# Binding a helical surface of a DUF222 protein

How does a binder cover nonpolar side chains that lie among charged and polar ones? Burying hydrocarbon is generally favorable, but stripping water from a charge is costly unless a partner replaces it. Our target, a bacterial DUF222 domain-containing protein, poses this problem to a 79-residue minibinder. All structures and binding effects described here come from computation, not from experiment.

Target sequence: MPPPTDVFAADVADAVSDRLLGLYAEAAEVIGQRNALDGRLVDIVAEIDGGAGPSLWGDTGCRSLPELVAWRFGMSPRNAQVMVAIARRVEVFPRLADSLREGQLSVDQFGVIAERAADGSDDHYAELAKTATVTQLRTAVKQEPRPDPE

Starting binder: MSEGISFRELMRLSLKLVNLNKKGEQDPEAIEKVQSALLYLFREGKDPNSDAYDLYTMIINFFKKEYKDAEELLKPLKQ

Backbone model:
Amino acid sequence: MPPPTDVFAADVADAVSDRLLGLYAEAAEVIGQRNALDGRLVDIVAEIDGGAGPSLWGDTGCRSLPELVAWRFGMSPRNAQVMVAIARRVEVFPRLADSLREGQLSVDQFGVIAERAADGSDDHYAELAKTATVTQLRTAVKQEPRPDPE
Amino acid sequence: MSEGISFRELMRLSLKLVNLNKKGEQDPEAIEKVQSALLYLFREGKDPNSDAYDLYTMIINFFKKEYKDAEELLKPLKQ
């Protein structure tokens, strides 16, 4: 829960209990580990999609890679689509990919960028994501020129 | 953005300024462009639900975290 906007954040932070601060630290560690594991899953999906070699999913009976990911990895269709979008663009966004693997970026943040941001924008979004919410990143990518449909 | 530079260019200049700031260096032309763009976003972004509010807030928070002595850079925006 974000702090109320009508309260000075420093004054609220001064009143925050030691127990709550400990839970924040534990959550940050847990979330970092979760993000790093998502980075591993992204890399697995990229390899299934034929990263540096042949595509591996064509004989699976699935009609799309997101269908395979949703089925085999137990993801919702939307989460599978996001995972695939990231996996297909990890080489376009090497700094963002490293941030995810190191636990500093979430799939929610990277997904918004991967689905909409133009090639060549890795440096910009890698820096902005350090301080931007998912909503703010979505607004930023909305400013991108529409990609050429083909 | 309609105030002379795109948001992509604002992001590029902001990152340039932060990198120069780490070296103790400045680029007065880039500073002026960034300040002008931020003033535009501030004026357009009075509604907290607007895109300009999000864009302004994002860049301001970036400078507050990454730029040493951000108060001097942002001074023209405090009126």

Each mutant is compared with the parent, the best design so far. Mutations are always in the binder, and every residue numbered above 79 belongs to the target.

## Helix 1 and the charged contacts

Arg8, on binder helix 1, forms a salt bridge with target Glu144. The mutant Arg8→Ser ranks about level with the parent and is not kept. Serine only grazes His124 and Glu144, while binder Leu15 gains contact with His124. The salt bridge apparently adds little overall.

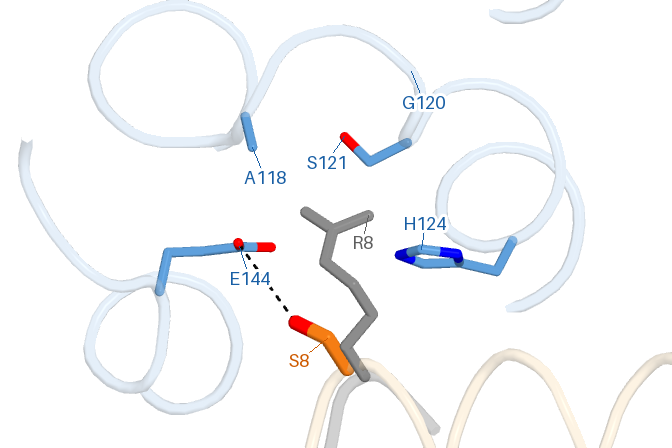
Arg8→Ser near target His124 and Glu144, with the old side chain gray, the new one orange and target residues blue. In every panel, a dashed line is a polar contact in that particular model; a bond that most other predictions lack is treated as absent in the text.

Met11→Glu replaces a side chain that rests against target His124, Tyr125 and Leu128. The calculation strongly disfavors it and finds no reliable binding arrangement. The likely cost is burying a carboxylate against aromatic and aliphatic groups.

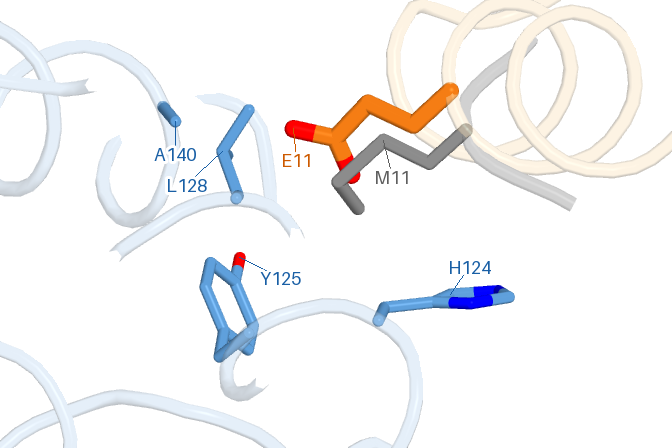
Met11→Glu with target His124, Tyr125 and Leu128.

On binder helix 3, Asp51 touches target Thr139 and pairs with Lys142. Asp51→Glu makes little predicted difference, so aspartate stays. Glutamate preserves both contacts, suggesting that the charge pair tolerates an extra methylene group.

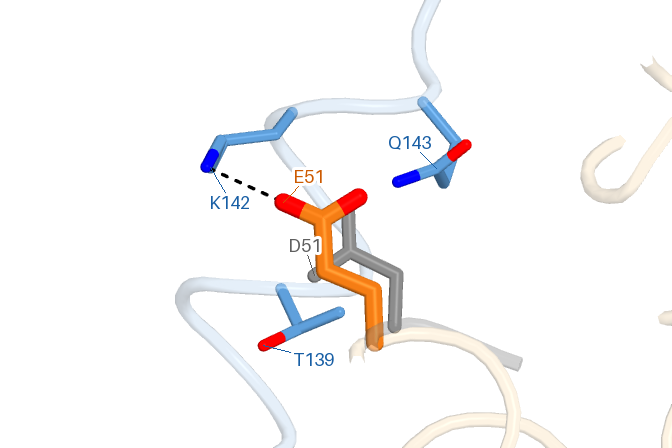
Asp51→Glu beside target Thr139 and Lys142.

Asn19→Arg alters a helix 1 residue with no consistent target contact. This mutant scores far above the parent and takes its place. Arginine forms a salt bridge with Asp123, and binder Leu15 gains contact with His124. Reaching the carboxylate probably outweighs any repulsion from nearby target Arg95.

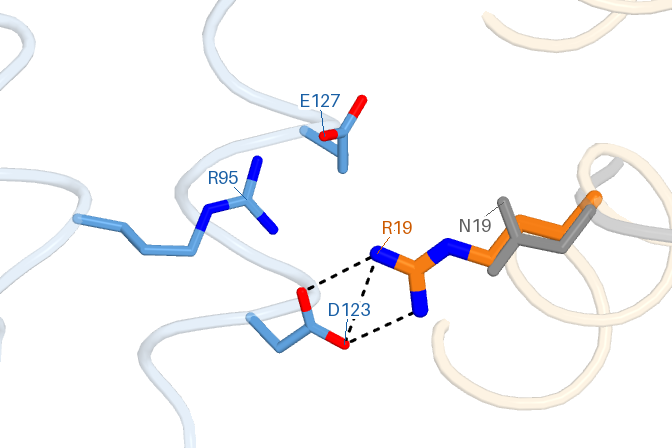
Asn19→Arg with target Arg95, Asp123 and Glu127.

## Around target Leu128 and Ala140

Binder Phe62 lies against Glu127 and Leu128. Phe62→Asp is predicted to impair binding severely, and the mutant cannot be placed on the target with confidence. Aspartate presumably uncovers the leucine while bringing negative charge toward the glutamate.

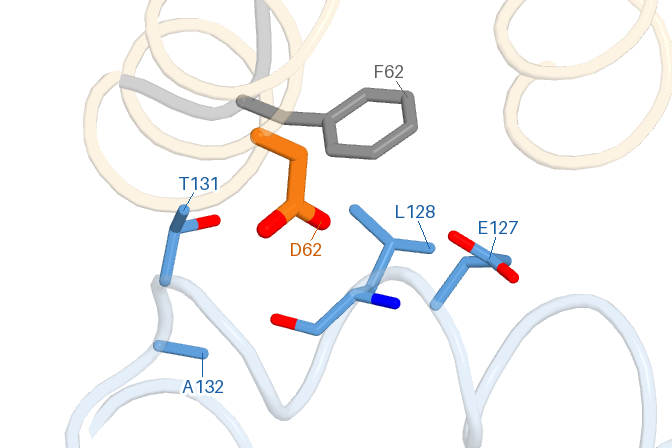
Phe62→Asp, laid onto the parent's pose, with target Glu127 and Leu128.

Leu55→Thr changes the helix 3 residue that covers Thr139, Ala140 and Gln143. It ranks far lower, and no dependable complex emerges. Threonine is shorter, more polar and less suited to a helix than leucine, any of which could contribute.

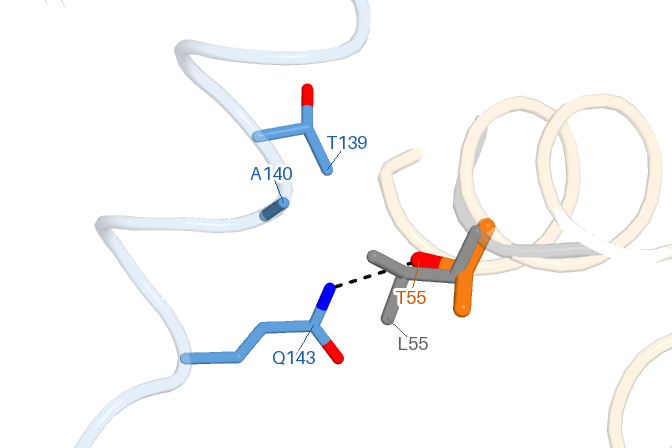
Leu55→Thr facing target Thr139, Ala140 and Gln143.

Phe7 reaches Ala140 and Gln143 from helix 1. Phe7→Leu is computed to be highly unfavorable. Leucine touches the same residues, but binder Met58 loses contact with Leu128, and Arg8 loses a hydrogen bond that it makes to the Gly120 backbone in the parent. The larger ring may help seat the surrounding interface.

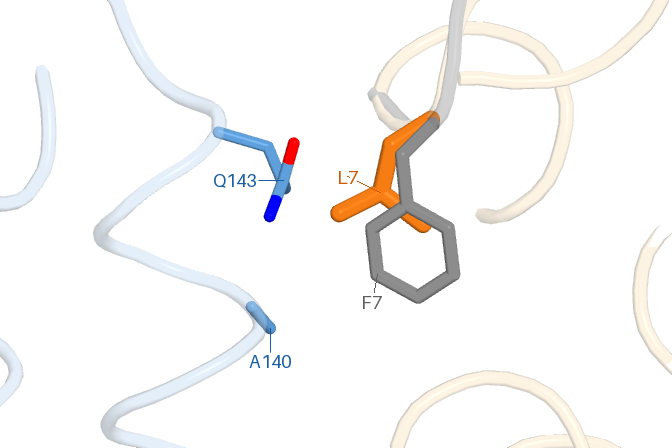
Phe7→Leu beside target Ala140 and Gln143.

Arg8→Thr removes the arginine that bonds to both the Gly120 backbone and Glu144. The calculation favors this mutant, which becomes the parent and carries Arg19 along. Threonine only brushes His124 and Glu144, much as serine does, so the contacts do not explain the gain. The two mutations also have different parents, which limits their comparison.

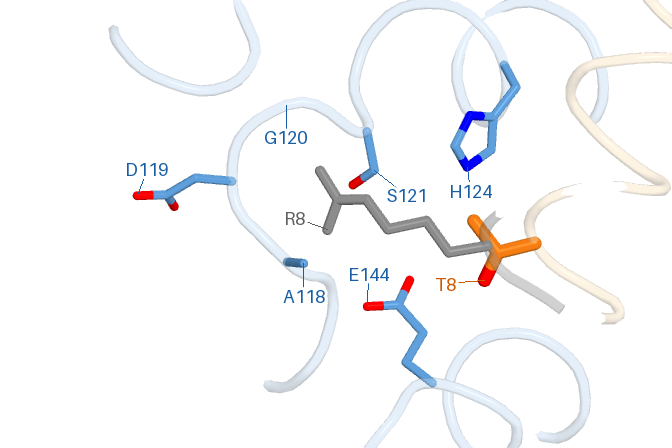
Arg8→Thr near target Gly120, His124 and Glu144.

Binder Met58 spans Leu128, Ala132, Gln136 and Ala140. With Met58→Val, the design scores far below the parent. Valine retains Leu128 and Gln136 but misses both alanines, whose small side chains probably demand a partner with longer reach.

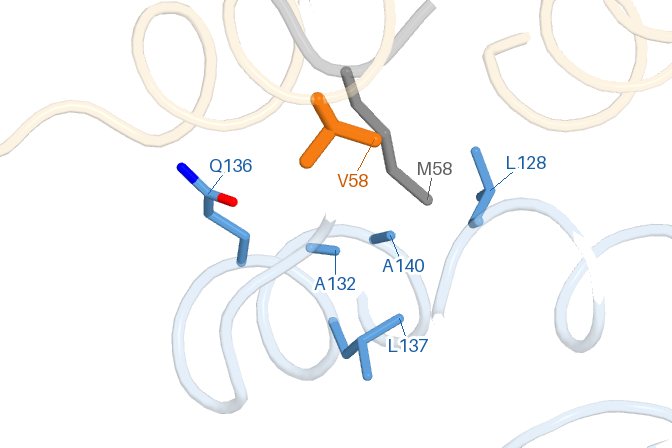
Met58→Val among target Leu128, Ala132, Gln136 and Ala140.

## The surfaces near target His124 and Thr139

Leu15→Ile moves the branch point of a side chain that contacts Asp123, His124 and Glu127. The ranking is essentially unchanged, and the parent stays. Isoleucine trades Asp123 for Leu128, binder Arg19 adds a salt bridge to Glu127, and binder Thr57 gains a hydrogen bond to Gln136. Extra contacts need not improve predicted binding.

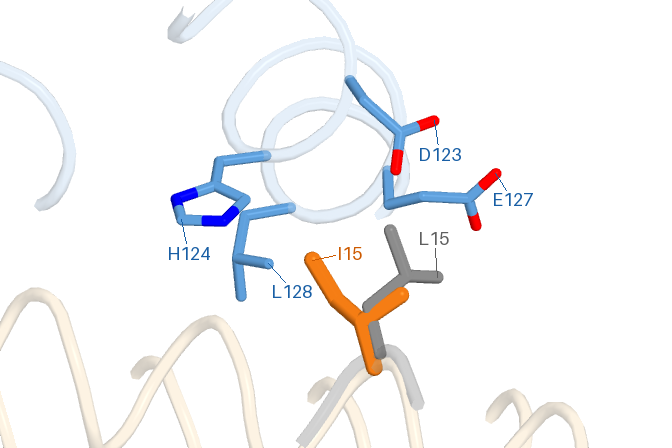
Leu15→Ile with target Asp123, His124, Glu127 and Leu128.

Asp51→Leu puts hydrocarbon in place of the carboxylate beside Thr139 and Lys142. It is strongly disfavored by the calculation, which yields no trustworthy bound structure. Since glutamate is tolerated here, losing the negative partner for Lys142 is the likely cause.

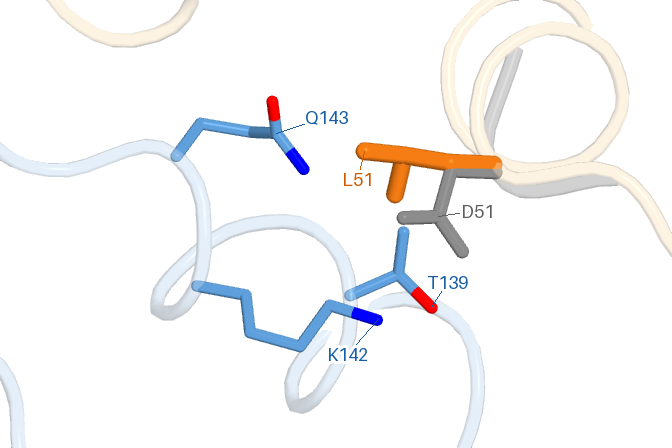
Asp51→Leu, laid onto the parent's pose, with target Thr139 and Lys142.

Binder Arg19 pairs with Asp123 and sits close to Arg95. The mutant Arg19→Ser ranks far lower than the parent. Serine makes no lasting target contact, and packing is lost between Met11 and Tyr125, Leu15 and Asp123, and Phe62 and Glu127. Like asparagine, it lacks the length and charge that seem to steady this end of the interface.

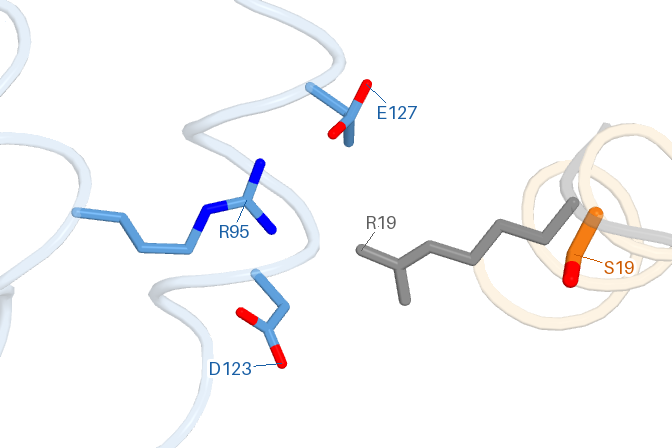
Arg19→Ser near target Arg95, Asp123 and Glu127.

Leu15→Asn introduces an amide where leucine meets Asp123, His124 and Glu127. The change is predicted to impair binding greatly, leaving the binder's placement uncertain. Although these neighbors are polar, their methylene groups and the histidine ring may need a nonpolar partner.

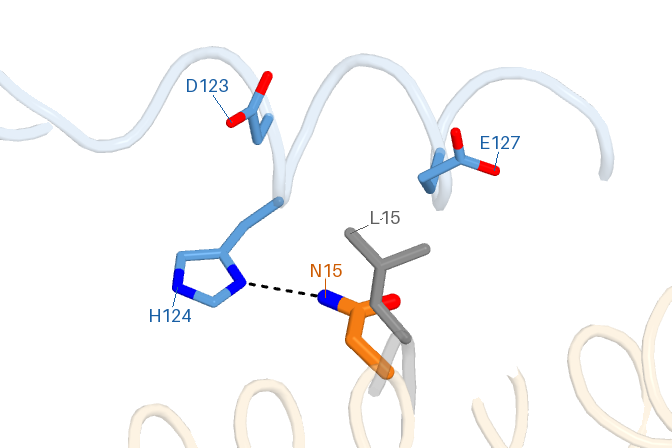
Leu15→Asn facing target Asp123, His124 and Glu127.

Leu15→Val shortens the side chain lying against those same residues. This mutant scores above the parent and is carried forward. Valine keeps His124 and Glu127 and releases Asp123, while the Arg19–Glu127 salt bridge and Thr57–Gln136 hydrogen bond appear. Isoleucine produces both bonds without a gain, so they cannot be the whole explanation. The smaller valine may simply fit more easily.

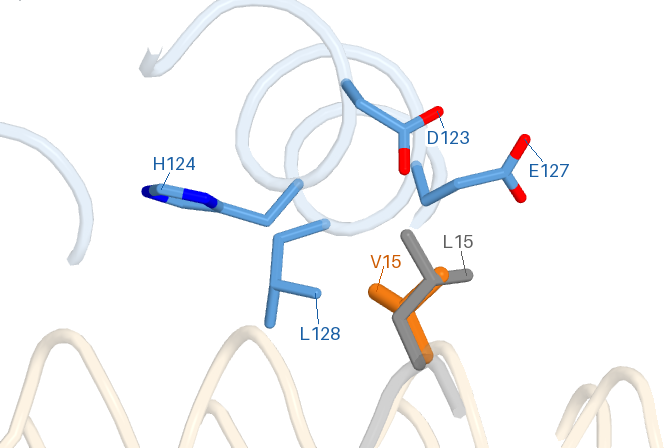
Leu15→Val with target Asp123, His124, Glu127 and Leu128.

Binder Arg12 leans on His124. Arg12→Lys is computed to be roughly neutral and is not adopted. Lysine makes the same contact, so arginine's guanidinium group appears dispensable.

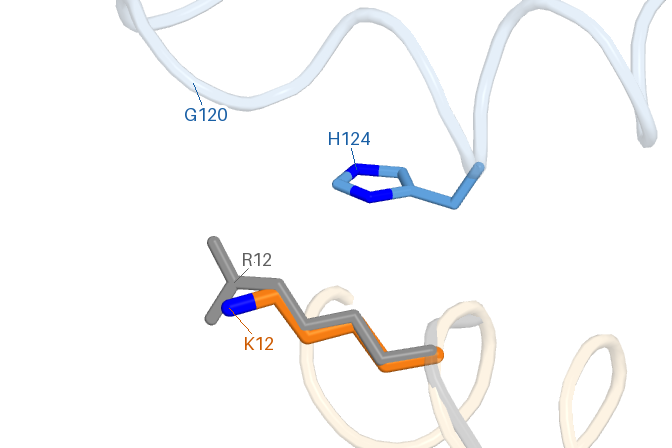
Arg12→Lys near target Gly120 and His124.

Val15→Tyr places an aromatic ring where valine touches His124 and Glu127. It scores far below the parent, with no convincing bound arrangement. Tyrosine is probably too bulky for a space that accommodates valine, leucine and isoleucine.

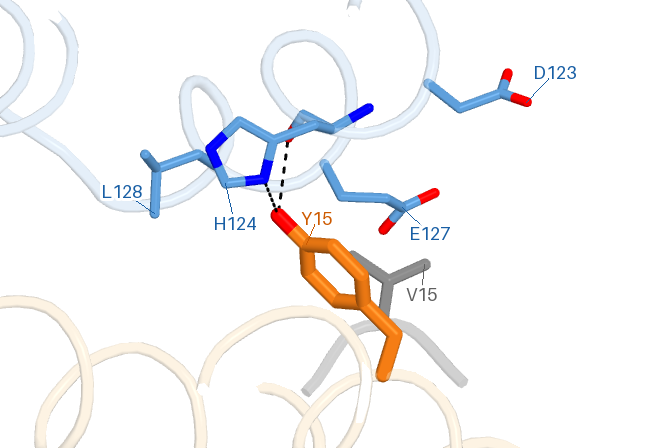
Val15→Tyr among target Asp123, His124, Glu127 and Leu128.

Asp54, on helix 3, rests against Thr139 and hydrogen bonds to it. Asp54→Leu is neither favored nor disfavored to any clear degree, so the parent stands. Leucine gives up the hydrogen bond but touches Thr135, Gln136 and Thr139, and this broader packing may offset the loss.

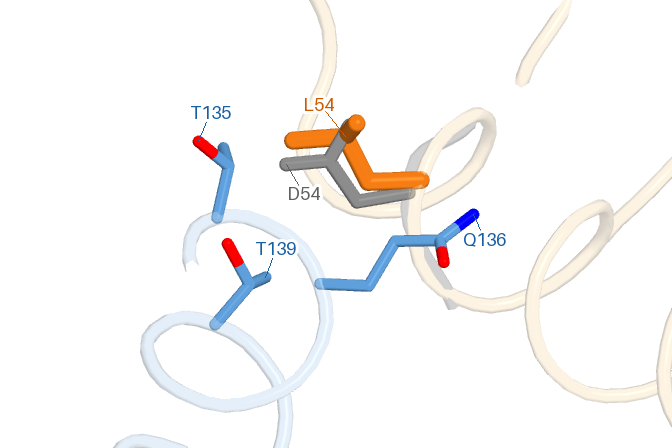
Asp54→Leu beside target Thr135, Gln136 and Thr139.

## The whole interface

The best design combines Arg8→Thr, Leu15→Val and Asn19→Arg. It ranks far higher than the starting binder, and its interface is predicted with confidence.

Final binder: MSEGISFTELMRLSVKLVRLNKKGEQDPEAIEKVQSALLYLFREGKDPNSDAYDLYTMIINFFKKEYKDAEELLKPLKQ

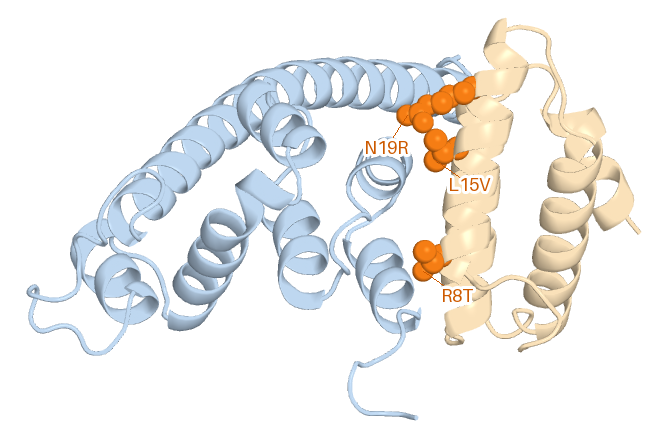
The final complex, with the target pale blue, the binder pale orange and side chains that differ from the start as orange spheres.

The predictions favor a core of large nonpolar binder residues over target Leu128, Ala140 and their neighbors: Phe7 and Met11 from helix 1, and Leu55, Met58 and Phe62 from helix 3. Position 15 calls for an aliphatic side chain, with valine ranking highest among those tried. Charge pairs flank this core, with a long, positive arginine at 19 for target Asp123 and Glu127, and either aspartate or glutamate at 51 for target Lys142.

There is more freedom at binder position 12, which accepts lysine, and at 54, which accepts leucine. Position 8 needs no salt bridge, and threonine is preferred to arginine there. The calculations argue against placing acids in the core, shrinking its side chains, putting a polar amide or bulky ring at 15, or removing the charge at 19 or 51.